Editing a minibinder against the PHD finger protein ALFIN-LIKE

A histidine offers hydrogen bonds amid the largely nonpolar helical surface that forms this site on the PHD finger protein ALFIN-LIKE. An 86-residue minibinder lies against that surface with its first and third helices. All structures and binding effects here are computed, so experiments could tell a different story.

Target: MDGGAPYNPRTVEEVFRDFKGRRAGLIKALTTDVEEFYQQCDPEKENLCLYGFPSEQWEVNLPAEEVPPELPEPALGINFARDGMQEKDWLSLVAVHSDVWLLSVAFYFGARFGFDKTDSEGLGMIFNSLSLI

Starting binder: SKAEDLIEIKDILNQMIFEDYDEDDYPAVAIEIYEIVKRSGISYDIVEALLKQYVSAAKHYYAVDGDFDEEAIEDFEEIILEKLKQ

In silico complex, binder last:
């Protein structure tokens, strides 16, 4: 059962750094890498999710196998909507989902590691000012 | 456009998380979101997924507040989803 120390952020500063890394990854998917991202979201595949990582990378992949998943899940099945709307609208949909996913992950860590109300409110104000869209 | 309507919904939901809304306002806010969804043509599945993400975020954001009424947030979600089935 012991896999070593968890890599989860534990302080406000670490949560903010985790948030910024995941956000940077998602920005790449929606801007500089958008052609590759769009192509990977094949409507004919199973439901797919867009993930951002603290390493500033993004990934399109199946949802987590664990039930319940360790982290809040991104929106499921973004690929199913891709060809049913204009590309700009679809990218906006993905960005809206990804914004709330970033908030969900950050606040999940805050709740898990016992941030007080002041810490959570400060992070919330900062994160809202850094939304993807 | 759908993009503009999605942004409007996001702004309303963000406001709920970061402002101290009175639970008495939730039905009116739910109706406002419903009207945007109906005029935009955004599918029920998309709206449901977004609401579930926001409810999860709200629960985590308020986890440190001993007075947080988790049931009120779930009622807000249910009001919107029930309206959309009509």
């Amino acid at each position: 059962m012991d896999g070593g120390a968890p890599y989860n952020p534990r302080t406000v500063e670490e949560v903010f750094r985790d948030f910024k890394g995941r956000r940077a990854g998602l920005i790449k998917a929606l801007t500089t890498d958008v052609e590759e991202f769009y192509q990977q979201c094949d409507p004919e595949k199973e439901n797919l999710c867009l993930y951002g990582f603290p390493s500033e990378q993004w990934e399109v992949n199946l949802p987590a196998e664990e039930v319940p998943p360790e982290l809040p899940e991104p929106a499921l099945g973004i690929n199913f909507a891709r060809d049913g709307m204009q590309e700009k609208d679809w990218l906006s949909l993905v960005a809206v989902h990804s914004d709330v996913w970033l908030l969900s992950v950050a606040f999940y860590f805050g709740a898990r590691f016992g941030f007080d109300k002041t810490d959570s409110e400060g992070l919330g104000m900062i994160f809202n000012s850094l939304s993807l869209i | 456009s759908k993009a503009e309507d999605l942004i409007e919904i996001k702004d309303i939901l963000n406001q709920m998380i970061f402002e101290d809304y009175d639970e008495d306002d939730y039905p009116a806010v739910a109706i406002e979101i419903y009207e945007i969804v109906k005029r935009s043509g955004i599918s029920y599945d998309i709206v449901e997924a977004l609401l579930k993400q926001y409810v999860s975020a709200a629960k985590h954001y308020y986890a440190v507040d001993g007075d947080f009424d988790e049931e009120a947030i779930e009622d807000f979600e249910e009001i919107i989803l029930e309206k959309l089935k009509q």

Binder helix 1 runs from the target's D89 and L93 toward N128. Helix 3 passes the target's histidine, H97, then V100 and F107, and reaches K117. Each step makes one edit to the binder and is compared with the incumbent, the best design so far.

The first step, K10F, is predicted to bind far worse. In helix 1, the lysine lies against the target's V96 and D99, while the variant has no reliable pose from which to read contacts. A plausible cause is that a bulky, uncharged ring makes a poor neighbour for an aspartate.

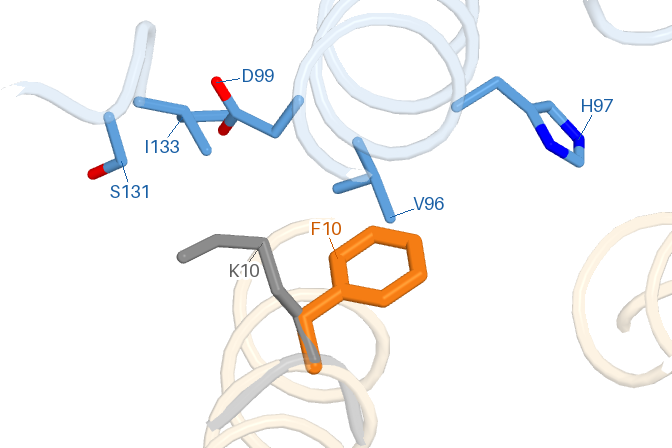
K10F overlaid on the incumbent's pose near target V96, H97 and D99, with the old side chain gray, the new one orange and target residues blue. Only one of the repeated predictions is pictured each time, with dashes for its possible hydrogen bonds; some don't hold up in repeat predictions, and the text doesn't count them.

Q53K, in helix 3, also ranks far lower. The glutamine hydrogen-bonds to both the side chain and backbone of target H97 and rests on V100. The lysine variant cannot be placed with confidence. An amide both donates and accepts hydrogen bonds, whereas lysine only donates, which may be the difficulty.

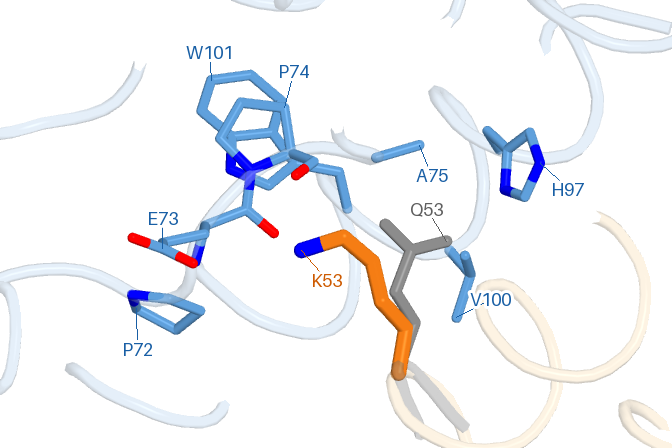
Q53K overlaid on the incumbent's pose, near target H97, V100 and W101.

With A3H, the modelled interaction gets weaker. The alanine, early in helix 1, only grazes target D89 and S92. Histidine hydrogen-bonds to S92 and reaches I133, and far along the interface binder V64 shifts from target K117 to A111. The extra contacts do not explain the decline, though the distant shift suggests the binder sits differently.

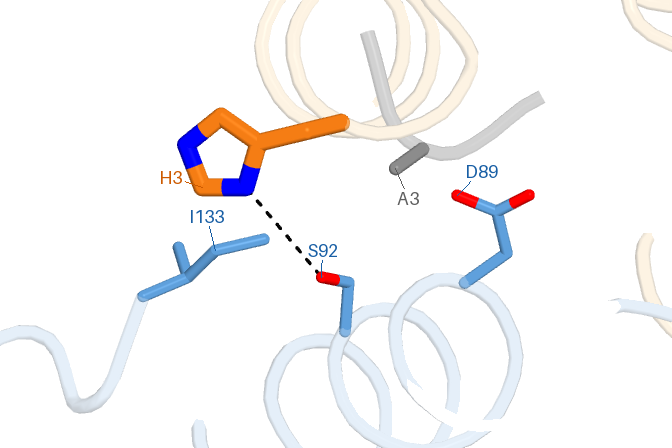
A3H with target D89, S92 and I133.

V64M is predicted to strengthen binding and becomes the incumbent. Late in helix 3, valine touches only the target's K117. Methionine instead settles among F107, G110, A111, F115 and S120. Its longer, flexible side chain probably fills a mostly nonpolar recess that the short, branched valine cannot reach.

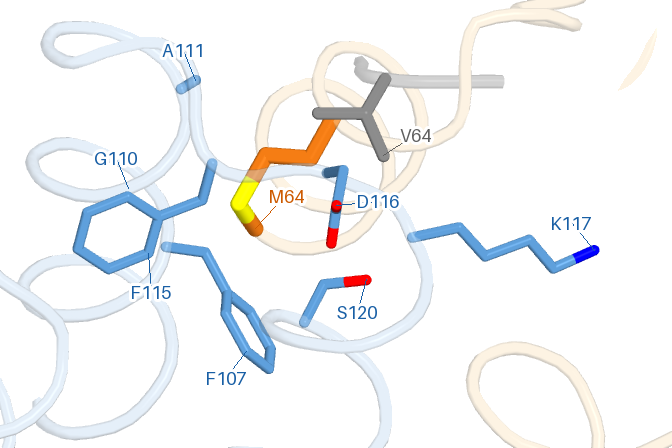
V64M among target F107, G110, A111, F115, K117 and S120.

Q53L, made on this new background, is predicted to bind more weakly. Leucine keeps contact with target A75, H97 and V100 and adds P74 and W101, but it cannot form the glutamine's hydrogen bonds to H97. New hydrogen bonds appear from the backbone of binder I46 to target H97 and from binder S56 to target S104. Neither these nor the wider packing seem to replace the amide.

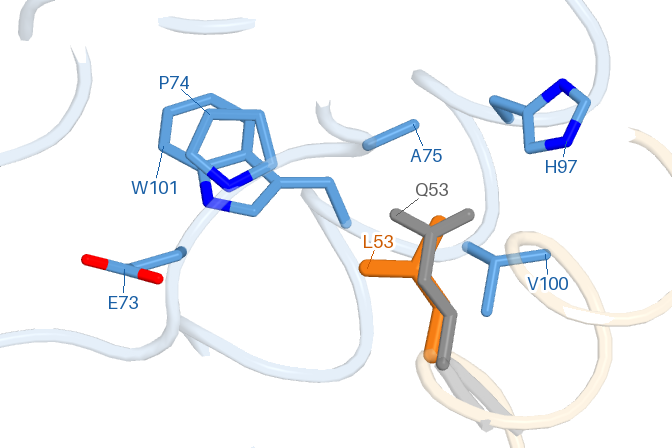
Q53L with target P74, A75, H97, V100 and W101.

K10Q ranks far below the incumbent, in which the lysine packs on target V96 and forms a salt bridge with D99. No dependable pose emerges for the variant. Glutamine is polar and fairly long but neutral, so its result, alongside that of phenylalanine, points to the positive charge.

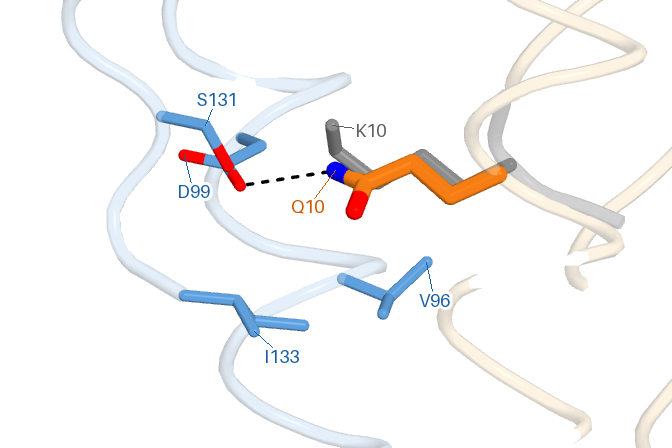
K10Q overlaid on the incumbent's pose, near target V96 and D99.

L6D is predicted to weaken binding sharply. The helix 1 leucine sits against target L93, and with aspartate the binder's placement becomes uncertain. Putting a carboxylate against a nonpolar side chain would cost it favorable interactions with water, and the nearby target D89 may repel it too.

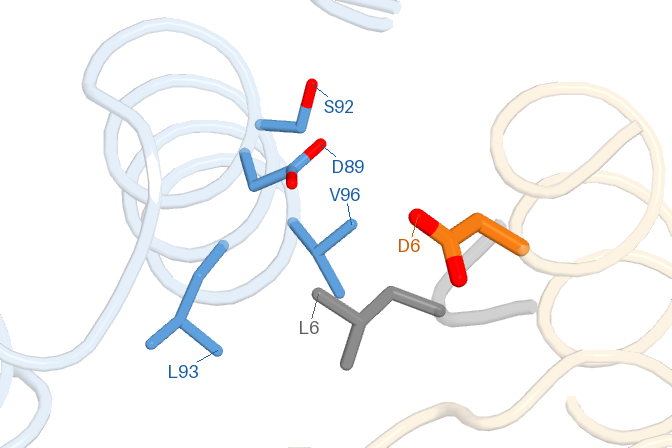
L6D overlaid on the incumbent's pose, near target D89, L93 and V96.

For Q53D, the modelled interaction gets much weaker, again without a trustworthy pose. Aspartate is shorter than glutamine, charged, and unable to donate a side-chain hydrogen bond. A positive, a nonpolar and a negative replacement have now all ranked lower, suggesting that target H97 is best matched by the neutral amide.

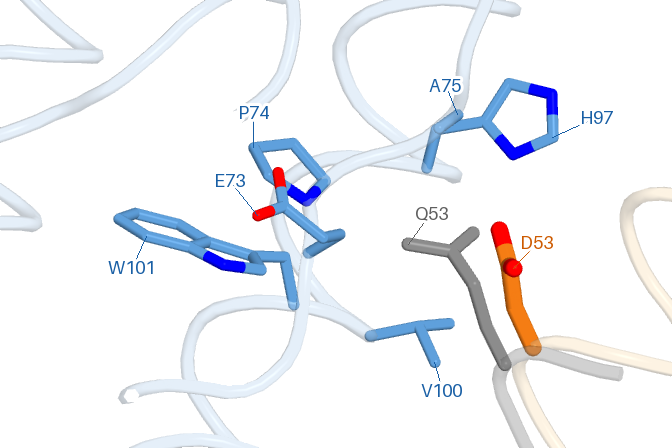
Q53D overlaid on the incumbent's pose, near target A75, H97 and V100.

F18I is predicted to bind worse. In the incumbent, this helix 1 ring lies on target L103 and F107. Isoleucine touches G124 and N128 instead, and binder K10 loses its salt bridge to target D99. The smaller side chain probably cannot replace the aromatic packing against F107.

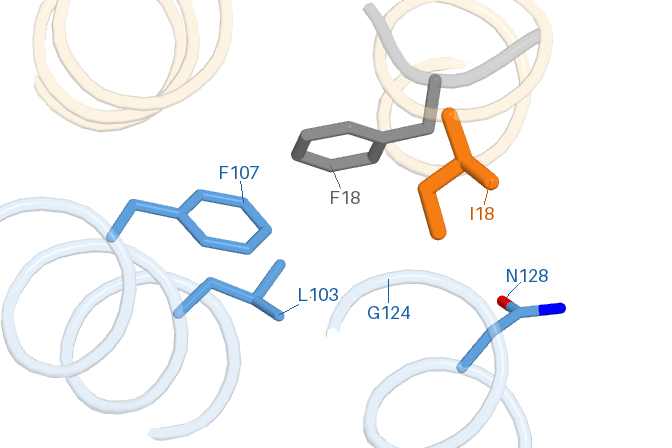
F18I with target L103, F107, G124 and N128.

D65N ranks lower. Both residues contact target K117 from helix 3, and asparagine adds a hydrogen bond to S120, while binder residues 2 and 3 lose their contacts with target D89. Removing a negative charge beside a lysine may be the cost, although the salt bridge to K117 seen in the starting design is absent from this incumbent's model.

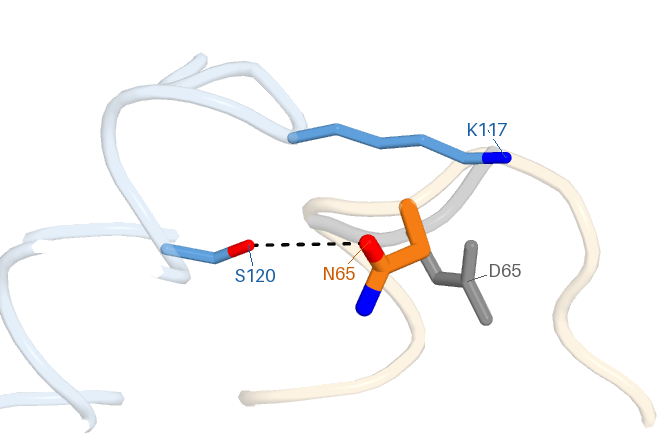
D65N with target K117 and S120.

K2F is predicted to bind more tightly and is carried forward with V64M. At the start of helix 1, lysine touches target D89, and phenylalanine keeps that contact while adding M85. Elsewhere binder L6 gains target V96 and binder N14 hydrogen-bonds to target N128, though the backbone of binder A3 loses a hydrogen bond to D89. The ring's packing against methionine plausibly offers more than the lysine's charge does.

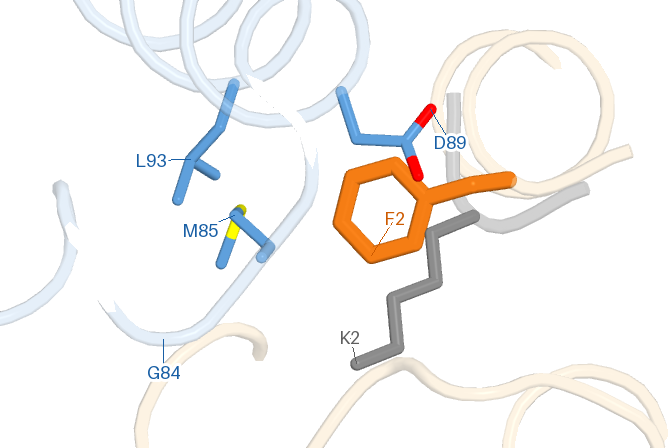
K2F with target G84, M85, D89 and L93.

A63I leaves predicted binding about the same, so the incumbent stays. On helix 3, isoleucine packs against target A111, which alanine only brushes. Binder D65 also comes close to the like-charged target E121. That repulsion may cancel a small gain, or the added contact may simply matter little.

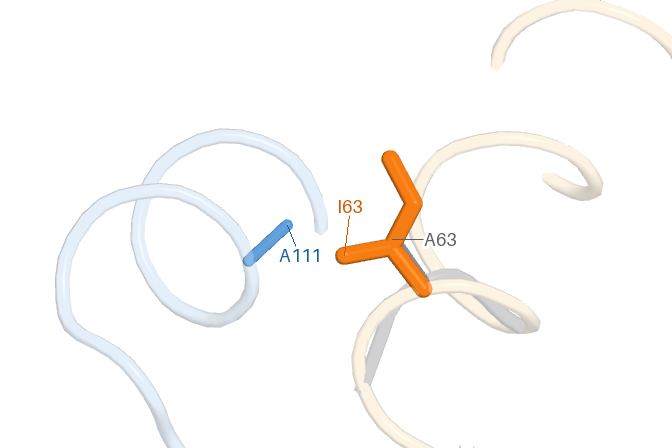
A63I beside target A111.

D65P is predicted to weaken binding. In the current incumbent, the aspartate does form a salt bridge with target K117, whereas proline touches F115 and D116 instead. Proline may also strain the helix, but what it shares with asparagine is the missing charge, which makes that the simpler explanation for both.

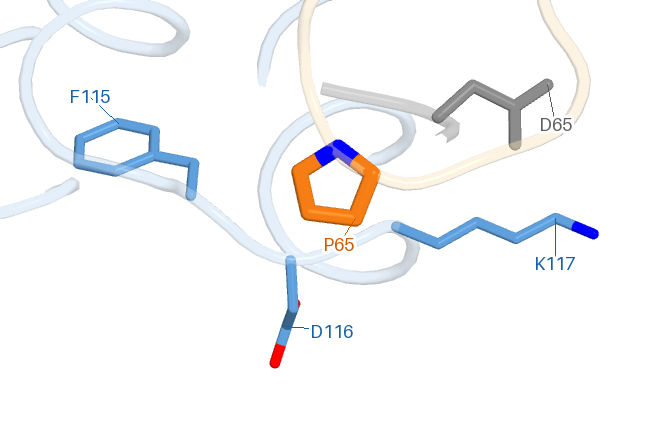
D65P with target F115, D116 and K117.

With K10S, the design ranks lower. Lysine spans target V96, D99 and I133, while serine scarcely reaches V96. Binder L6 also loses target S92, and binder D65 loses its salt bridge. All three replacements at position 10 remove the positive charge near D99, though the contacts do not say why serine costs less than glutamine or phenylalanine.

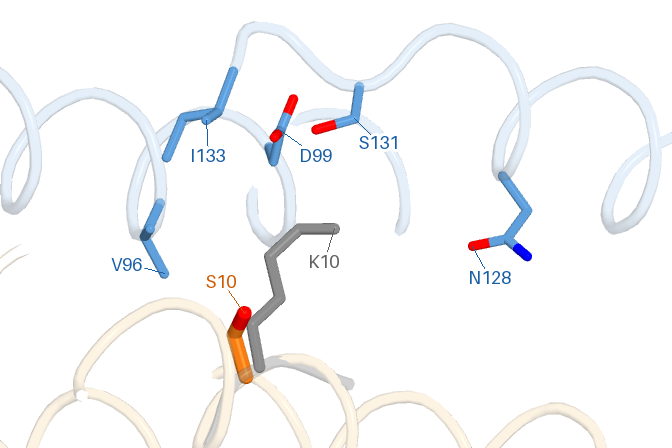
K10S with target V96, D99 and I133.

A49W is predicted to bind worse. The helix 3 alanine makes only glancing contact with target H97. Tryptophan spreads over H97 and the stretch from A75 to I78, and binder H60 gains target P72. Nothing in these added contacts accounts for the drop, so a larger footprint is no guarantee of a better design.

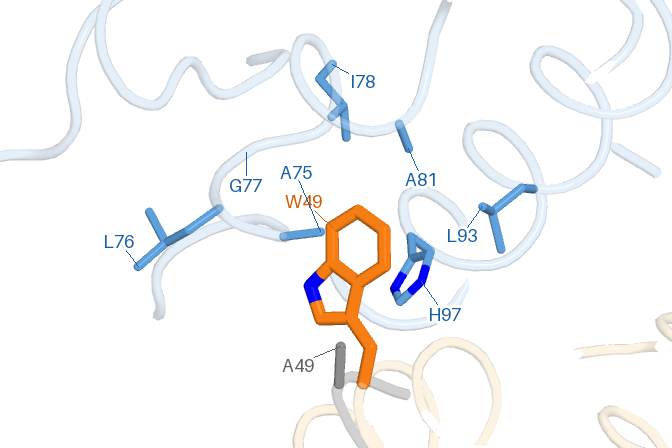
A49W with target A75, L76, G77, I78 and H97.

A57Y makes the modelled interaction far weaker. Alanine, in the middle of the helix 3 contact face, rests on target S104. Tyrosine meets V100, L103, S104 and F107, while binder L6 loses target V96. The helices probably approach too closely here to take a large ring without disturbing the fit.

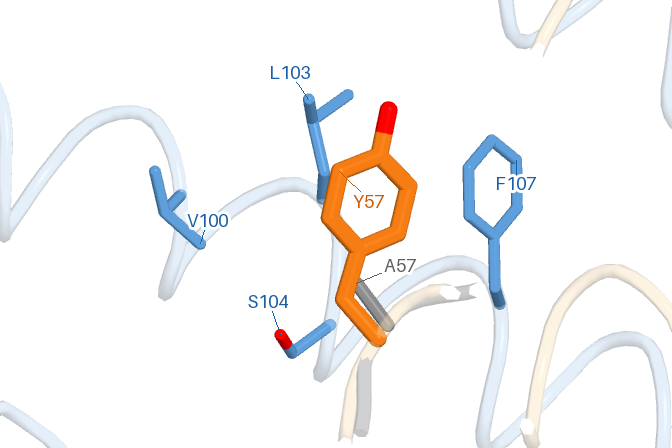
A57Y with target V100, L103, S104 and F107.

A3I ranks far lower. The alanine just skims target S92, and the isoleucine variant yields no convincing pose. Since histidine also does worse here, the position seems to favor a small residue, although the sparse contacts do not establish why.

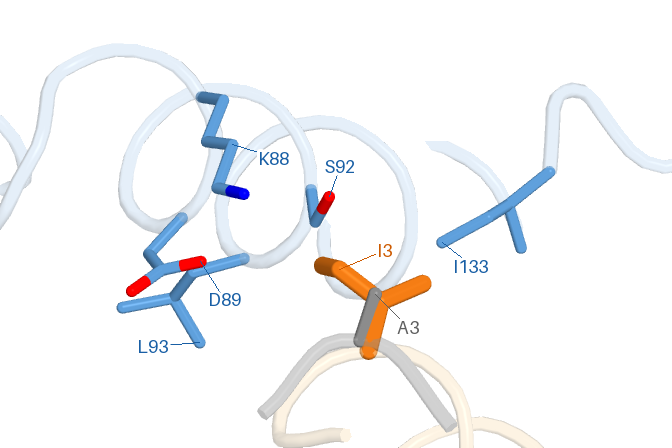
A3I overlaid on the incumbent's pose, near target D89, S92 and I133.

The best design overall is K2F+V64M. It ranks far higher than the start, and its interface is predicted with confidence.

Final binder: SFAEDLIEIKDILNQMIFEDYDEDDYPAVAIEIYEIVKRSGISYDIVEALLKQYVSAAKHYYAMDGDFDEEAIEDFEEIILEKLKQ

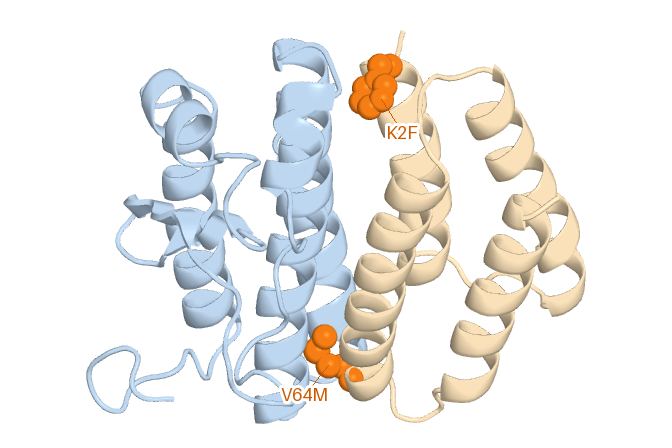
The final complex, with the target pale blue, the binder pale orange and the changed side chains F2 and M64 as orange spheres.

Against this target, the predictions favor nonpolar packing at both ends of the interface: an aromatic ring at binder position 2 against target M85, and a long, flexible side chain at 64 among target F107, G110, A111 and F115. Between them, they favor leucine at 6 on target L93 and phenylalanine at 18 near target F107. Binder I7, N14, I46, L50, Y54, H60 and Y61 also line the interface, but their preferences are untested.

The favored polar residues are specific: glutamine at binder position 53 to hydrogen-bond with target H97, lysine at 10 beside target D99, and aspartate at 65 beside target K117. The predictions argue against neutralizing those two charges, placing a charge at 53 or an acid at 6, and putting bulky residues in place of the alanines at 3, 49 and 57, even where doing so adds contacts.